# Mutations in a minibinder modelled against azurin

The target is azurin from Luteimonas aestuarii: MDADSRAADVAGCATILTSNDAMQFDADAIVIPASCASFTIHLTHVGTLPIGAMGHNVVIARAADMPAIVADGMAATPRHIKPGDTRVIAHTDMIGGGGSTSVTFDVALVREGGPYRFFCSFPGHLARMQGSLQVQ

The starting design is a 76-residue minibinder: RLLREFTPTEKLIFSSMVAFIEYFHRKGEDEKGIEELRRLARENPEEAHVFLEVIRRFEEFRRKGGTDFDELHKDV

A model of the two together, with the target as the first chain:
């Protein structure tokens, strides 16, 4: 459906994913062109709240690993990713309102297997802040 | 009881921090969770009232022997 489901706008091998103080990403799907060897996600936070109150990141992982990654990241302040978590394929920094960050990862890591997800690991954000990630 | 109602944004912050403290509670690590919420209140003075309210409700919840974290959301 239109407003409830939105793929990220991809330009070349990159996308800009926007997040806000309403605990939202502006997309629920990222489709990586099969021609890309690497892919970059630029995360912006257009809100005003500080990182400790409404922090956002983007984490890439297999869908099956997502709940455990988030659970294990709860106590891993301030980044909310367990140090050395080998289930995490890629992740951005955690940012607050007005911030921006990016991550570039090898598309080969998500070309086969899956399904894959992108999500925010900040405590309590997962239900509202996740989406599909695939190579086409 | 709140002195005033939280804004919609404050309710989202509140809800995320209840999930945070519940996680520590389930691990038997209440004091770590409370200390983190106190640190967040100190570091974020504009939002401190939200973090402190989570702490206040959680401490009352523990004192009463509560088991249902939905109770922390009452009137929020």
């Amino acid at each position: 459906m239109d407003a409830d489901s939105r793929a990220a706008d991809v330009a070349g091998c990159a996308t800009i994913l926007t997040s806000n103080d309403a605990m939202q990403f502006d997309a629920d799907a990222i489709v990586i062109p099969a021609s890309c060897a690497s892919f970059t996600i630029h995360l912006t936070h257009v809100g005003t709240l500080p990182i400790g109150a409404m922090g956002h990141n983007v984490v890439i992982a297999r869908a099956a690993d997502m709940p455990a990654i988030v659970a294990d990241g709860m106590a891993a302040t301030p980044r909310h990713i367990k140090p050395g978590d080998t289930r995490v394929i890629a992740h951005t920094d955690m940012i607050g309102g007005g911030g921006s960050t990016s991550v570039t990862f090898d598309v080969a890591l998500v070309r086969e297997g899956g399904p894959y997800r992108f999500f925010c690991s900040f405590p309590g954000h997962l239900a509202r802040m996740q989406g599909s990630l695939q190579v086409q | 009881r709140l002195l005033r109602e939280f804004t919609p944004t404050e309710k989202l912050i509140f809800s995320s921090m209840v999930a945070f403290i519940e996680y520590f509670h389930r691990k038997g690590e209440d004091e770590k969770g409370i200390e983190e919420l106190r640190r967040l209140a100190r570091e974020n003075p504009e939002e401190a009232h939200v973090f402190l309210e989570v702490i206040r409700r959680f401490e009352e919840f523990r004192r009463k022997g509560g088991t249902d974290f939905d109770e922390l959301h009452k009137d929020v």

The site on azurin is largely nonpolar and rich in loops. It includes Ala22 and Met23, the stretch from Leu49 to Ala53, Met74 to Thr77, and Phe122 to His125. The binder lays its first helix across this surface, with further contacts from its second and third helices and the loop between them.

Nothing here is measured: all structures and binding effects are computed. Each variant is built on, and compared with, the incumbent, the best design up to that point. Mutations always refer to the binder.

## Thr9 to Lys

Changing Thr9 to Lys, in the first helix, gives a predicted loss. Threonine rests against the target's Leu49, whereas the lysine variant cannot be placed reliably on azurin. A long, charged side chain probably suits this nonpolar spot poorly, and Thr9 stays.

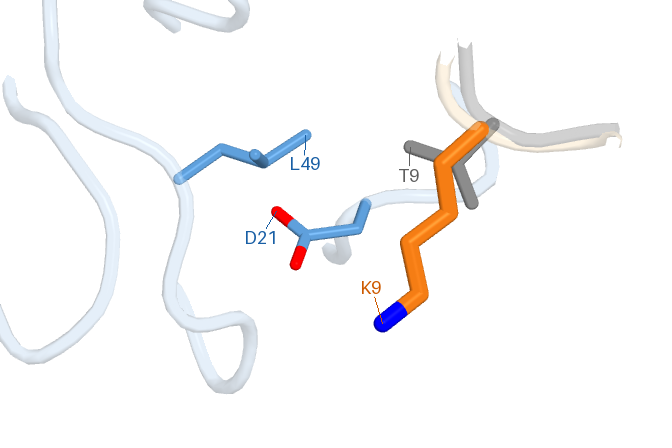
Thr9 to Lys, overlaid on the earlier pose near target Asp21 and Leu49, with the old side chain gray, the new one orange and target residues blue. Here and below, any dashes link polar atoms that lie close in one sampled model; only those that persist from model to model count as bonds in the text.

## His73 to Asn

The His73 to Asn variant outperforms the incumbent in silico and replaces it. Neither side chain at this position in the fourth helix makes lasting contact with azurin, so the contacts do not explain the gain.

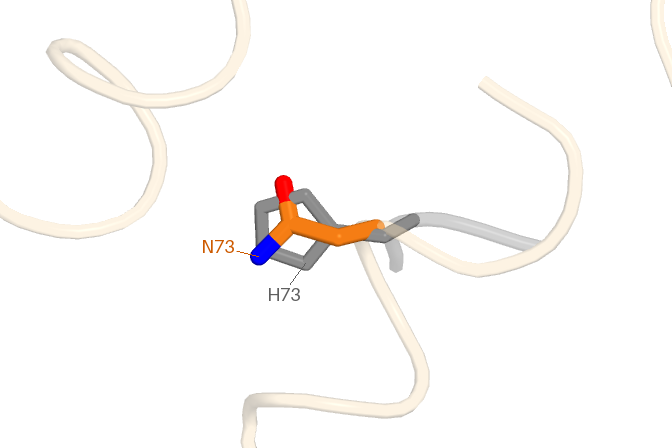
His73 to Asn, with no target residue close enough to be drawn.

## Thr9 to Ile, Phe20 to Gln and Glu47 to Gln

Together, Thr9 to Ile, Phe20 to Gln and Glu47 to Gln produce a large predicted gain, and all are carried forward. Position 9 trades contact with the target's Leu49 for Ala22, a nonpolar partner suited to isoleucine. In the same helix, Phe20 lies against azurin's Met74 and Pro123; glutamine keeps the Pro123 contact and hydrogen-bonds to the Met74 backbone. In the third helix, Gln47 sheds glutamate's charge and reaches the target's Ala53 as well as Leu49 and Pro50. Any of these could help, and their contributions cannot be separated.

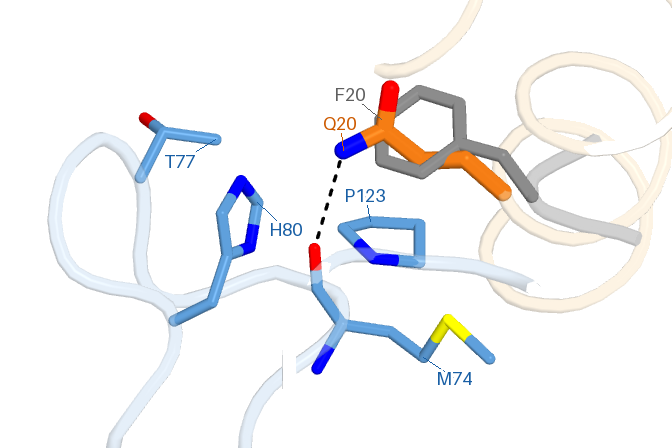
Phe20 to Gln, with target Met74, Thr77, His80 and Pro123.

## Gln20 to His

Predicted affinity is essentially unchanged by Gln20 to His. Histidine reproduces the hydrogen bond to the target's Met74 backbone and the contact with Pro123, suggesting that either polar side chain can fill this role. The incumbent keeps Gln20.

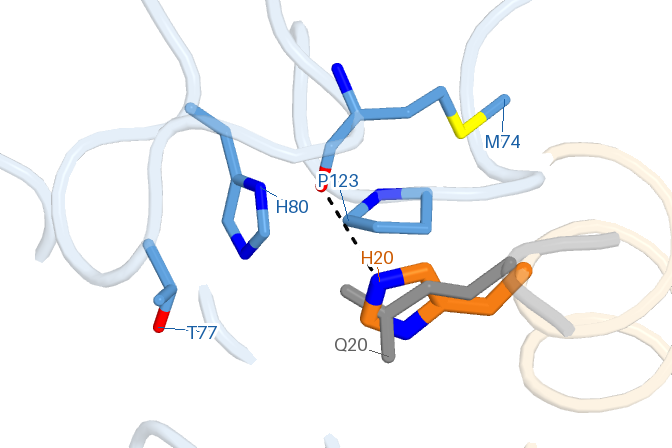
Gln20 to His, with target Met74, Thr77, His80 and Pro123.

## Gln47 to Trp

With Gln47 to Trp, predicted affinity decreases sharply. Tryptophan still meets azurin's Leu49 and Pro50 but not Ala53, and the binder's Ile9 parts from the target's Ala22. The bulky ring may shift how the binder sits, so that added nonpolar surface brings no benefit. Gln47 remains.

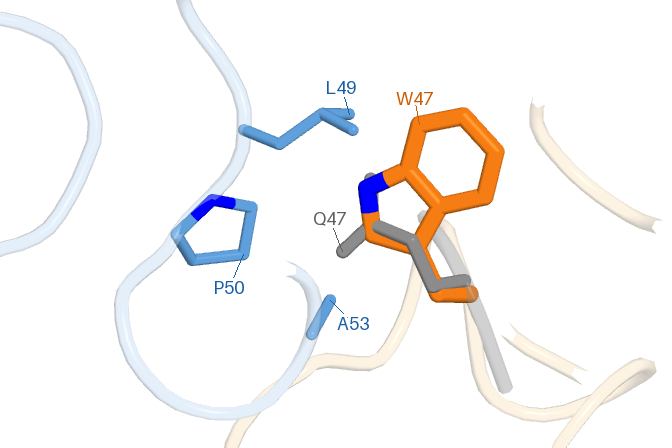
Gln47 to Trp, with target Leu49, Pro50 and Ala53.

## Leu12 to Trp

Leu12 to Trp, in the first helix, is predicted to destabilize the complex severely. Leucine fits against the target's Ala22, Met23 and Arg128, and tryptophan loses Arg128. Elsewhere, binder Ile9 leaves target Ala22 while binder Tyr23 gains target Ala71. Changes at both ends of the helix suggest that the larger side chain displaces it. Leu12 is retained.

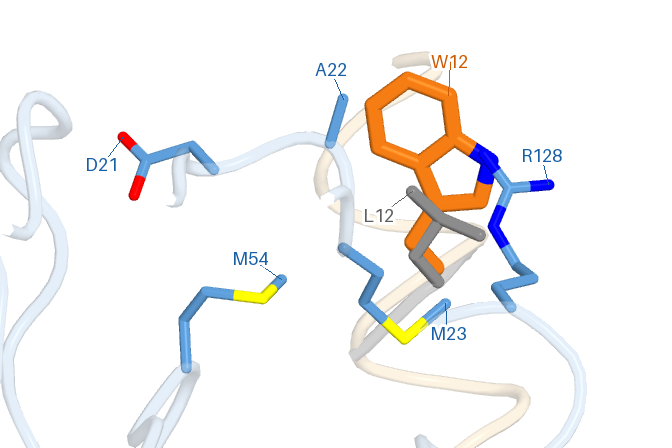
Leu12 to Trp, with target Asp21, Ala22, Met23, Met54 and Arg128.

## Ser16 to Leu

Replacing Ser16 with Leu causes a large predicted loss. Serine, midway along the first helix, hydrogen-bonds to the backbone of azurin's Pro123; with leucine, no dependable binding arrangement emerges. Leucine lacks the hydroxyl and probably needs more room than the target loop allows. The incumbent stands.

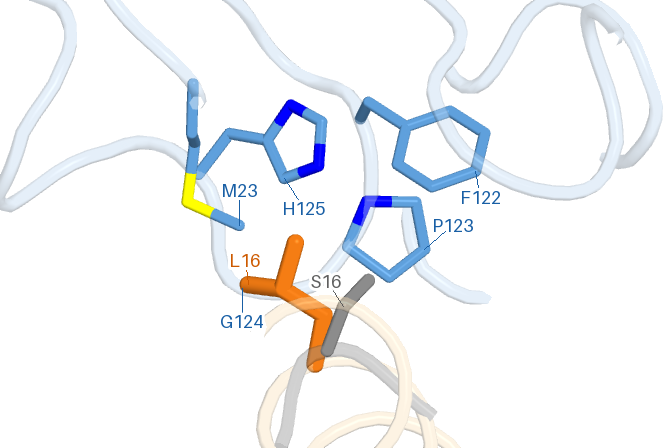
Ser16 to Leu, overlaid on the earlier pose near target Met23, Phe122, Pro123, Gly124 and His125.

## Tyr23 to Trp, Phe24 to Val and Asn44 to Ser

A variant combining Tyr23 to Trp, Phe24 to Val and Asn44 to Ser underperforms in silico. Late in the first helix, Trp23 keeps tyrosine's contact with target Met74 and adds Ala71, including a hydrogen bond to its backbone. However, the smaller Val24 only grazes azurin's Ala75, and Ser44, in the loop, scarcely reaches Pro50, where their predecessors sit snugly. Binder Glu36 also loses contact with target Thr77. The lost packing may outweigh the new bond, but no single mutation can be blamed, and none is kept.

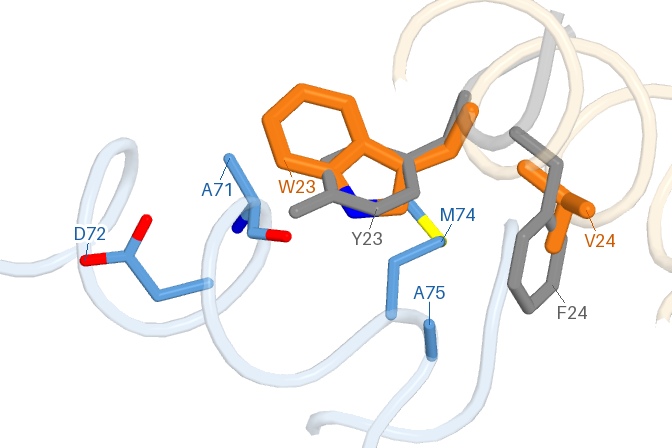
Tyr23 to Trp and Phe24 to Val, with target Ala71, Asp72, Met74 and Ala75.

## Leu40 to Lys

Predicted affinity increases with Leu40 to Lys, in the second helix, and this variant becomes the incumbent. Leucine simply leans on the target's Gly52, whereas lysine hydrogen-bonds to its backbone. Nearby, binder Glu36 gains a hydrogen bond to target Thr77. Glycine leaves the backbone accessible, which plausibly suits a flexible side chain ending in a hydrogen-bond donor.

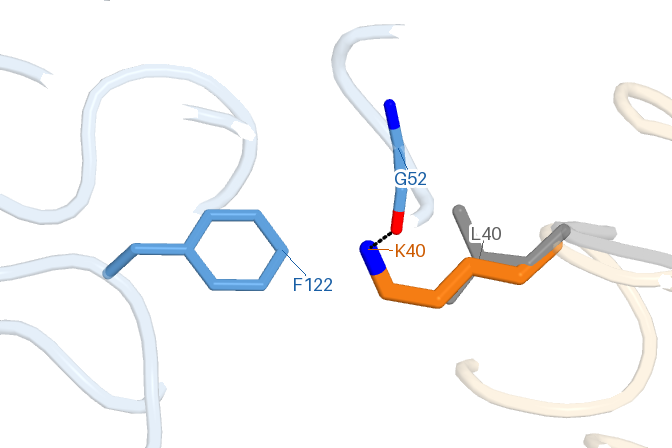
Leu40 to Lys, with target Gly52 and Phe122.

## Ser16 to Trp

The Ser16 to Trp variant underperforms heavily in silico and is discarded. Serine's bond to the target's Pro123 backbone gives way to a complex with no well-defined geometry. As with leucine, crowding is a likely cause.

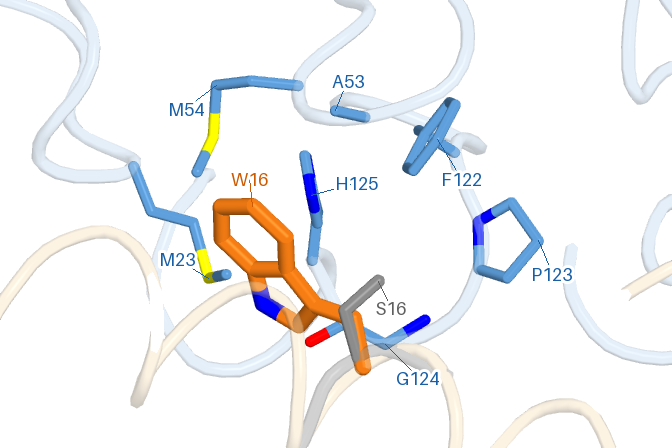
Ser16 to Trp, overlaid on the earlier pose near target Met23, Ala53, Met54 and Phe122 to His125.

## Ser16 to Phe

For Ser16 to Phe, the result is a steep predicted loss. Phenylalanine cannot replace serine's hydrogen bond to azurin's Pro123, and the binder's placement is again uncertain. Even a ring smaller than tryptophan's appears too large, so Ser16 stays.

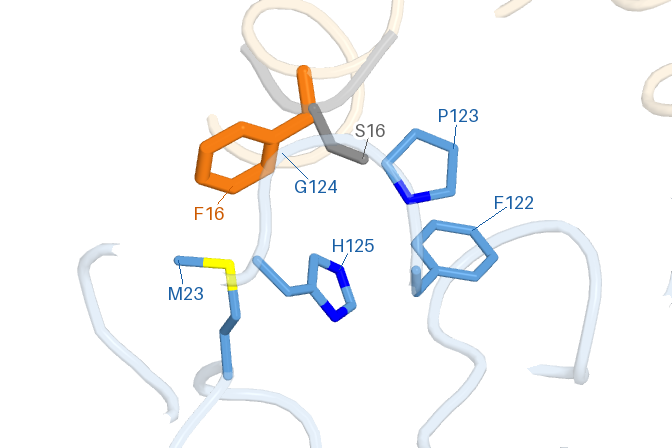
Ser16 to Phe, with target Met23, Phe122, Pro123, Gly124 and His125.

## Phe51 to Ile

Phe51 to Ile, in the third helix, is predicted to destabilize the complex. Phenylalanine covers the target's Ala53, but isoleucine holds no consistent contact with azurin. Binder Lys40 also loses its bond to target Gly52, although binder Ile9 picks up target Asp21. Isoleucine is probably too short to span the gap, and Phe51 is kept.

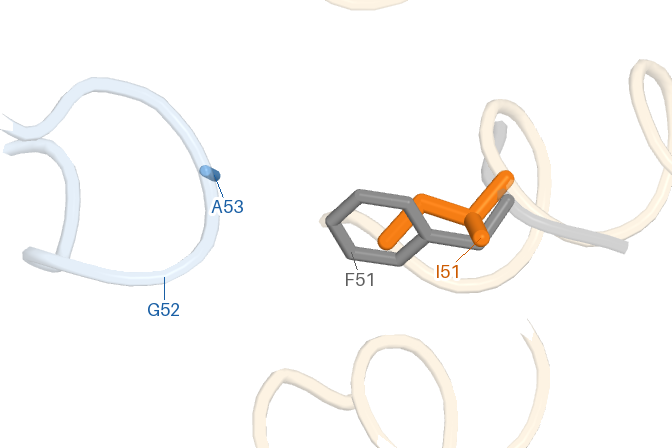
Phe51 to Ile, with target Gly52 and Ala53.

## Lys40 to Phe

Predicted affinity falls markedly with Lys40 to Phe. Lysine's hydrogen bond to the target's Gly52 is no longer possible, and the variant has no credible docked position. Since leucine is accommodated here without that bond, the rigid ring is the likelier problem. Lys40 remains.

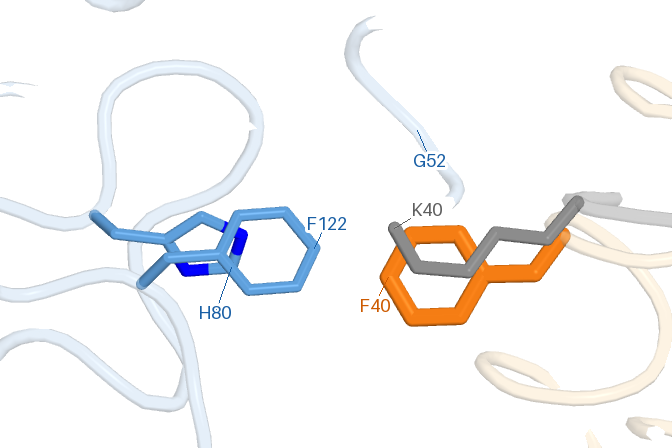
Lys40 to Phe, with target Gly52, His80 and Phe122.

## Ala19 to Val, Lys40 to Leu and Gln47 to Glu

The combination of Ala19 to Val, Lys40 to Leu and Gln47 to Glu performs about as well as the incumbent in silico and is not adopted. In the first helix, Ala19 only brushes the target's Met74 and Gly124, while valine settles against Gly124. Leu40 touches azurin's Gly52 without hydrogen bonding, and Glu47 keeps glutamine's partners.

Elsewhere, binder Ser16 and Gln20 lose their hydrogen bonds to the target backbone, and Ile13 loses target Ala53. Binder Ile9 and Ser16 gain contact with target Asp21 and Gly124, respectively. New packing may offset the losses, which suggests that these hydrogen bonds are not indispensable.

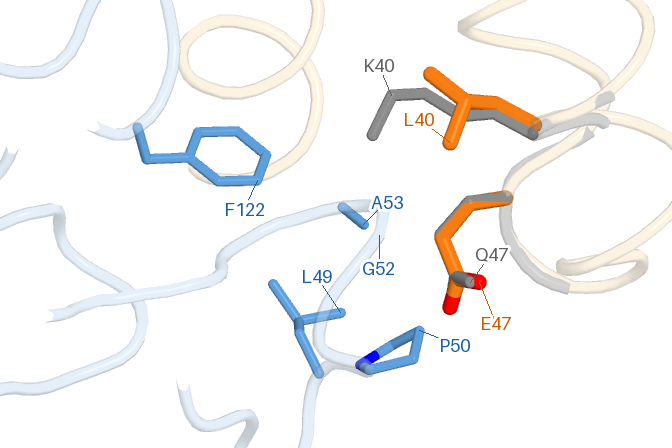
Gln47 to Glu and Lys40 to Leu, with target Leu49, Pro50, Gly52, Ala53 and Phe122.

## Arg39 to Gln

Arg39 to Gln, in the second helix, leaves predicted affinity about level. Arginine only skims the target's Thr77, and glutamine has no persistent partner on azurin, so there is apparently little to lose. The incumbent keeps Arg39.

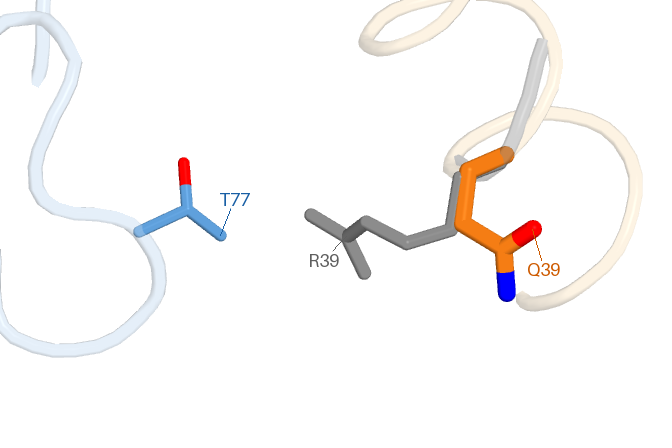
Arg39 to Gln, with target Thr77.

## Ser16 to Leu in the Lys40 background

Introduced into the incumbent carrying Lys40, Ser16 to Leu again brings a large predicted loss. The hydroxyl that bonds to azurin's Pro123 backbone is gone, and no reliable arrangement is found. Because the variant containing Val19 tolerates losing that bond, size is the more probable cause. Ser16 is retained.

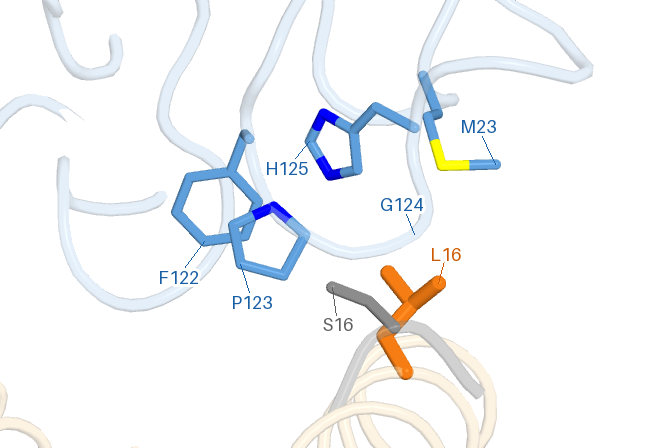
Ser16 to Leu, with target Met23, Phe122, Pro123, Gly124 and His125.

## Phe51 to Tyr

Mutating Phe51 to Tyr strongly decreases predicted affinity. Tyrosine hydrogen-bonds to the target's Gly52 backbone but gives up phenylalanine's contact with Ala53. Binder Ile13 also loses Ala53, while binder Ile9 gains target Asp21. Accommodating the hydroxyl may disturb nonpolar packing that is worth more than the new bond. Phe51 stays.

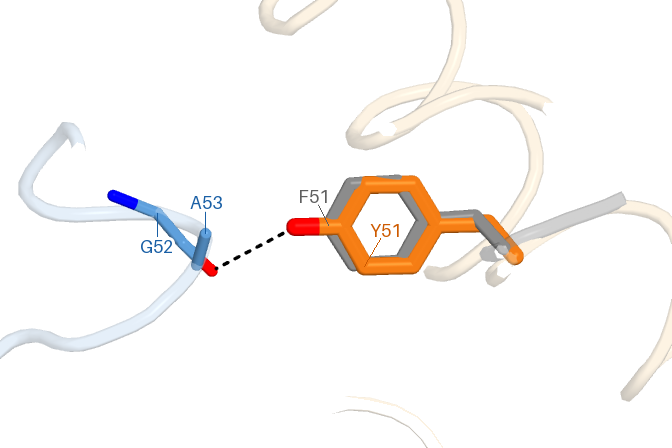
Phe51 to Tyr, with target Gly52 and Ala53.

## Final design

The best design carries Thr9 to Ile, Phe20 to Gln, Leu40 to Lys, Glu47 to Gln and His73 to Asn. It far outperforms the starting design in silico, and its interface is predicted with confidence.

Its sequence is: RLLREFTPIEKLIFSSMVAQIEYFHRKGEDEKGIEELRRKARENPEQAHVFLEVIRRFEEFRRKGGTDFDELNKDV

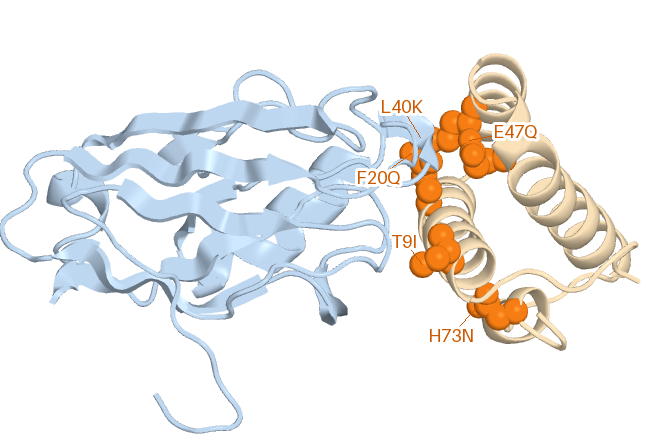
The final complex, with azurin pale blue, the binder pale orange and side chains that differ from the start as orange spheres.

## What azurin asks of a binder

The predictions favor a closely fitted nonpolar face on the first helix. Binder Ile9 and Leu12 cover the target's Ala22 region, Ile13 meets Leu49 and Ala53, and Met17 meets Phe122, although Ile13 and Met17 are not varied. Position 16 is best kept small, with serine facing azurin's Pro123. Position 20 accepts glutamine or histidine, each able to bond to the target's Met74 backbone. Binder Tyr23 and Phe24 over target Met74 and Ala75, and Asn44 against Pro50, are favored as a group.

Around azurin's Leu49 to Ala53, the predictions favor phenylalanine at binder position 51, glutamine or glutamate at 47, and lysine at 40, where leucine is also tolerated. Binder Glu36 supplies a hydrogen bond to target Thr77.

The main thing to avoid is excess bulk: Trp at 12 or 47, Phe at 40, and Leu, Phe or Trp at 16 all give large predicted losses. Lys at 9 and Ile or Tyr at 51 are also disfavored. In these models, a new hydrogen bond does not pay off when it comes at the cost of the surrounding fit.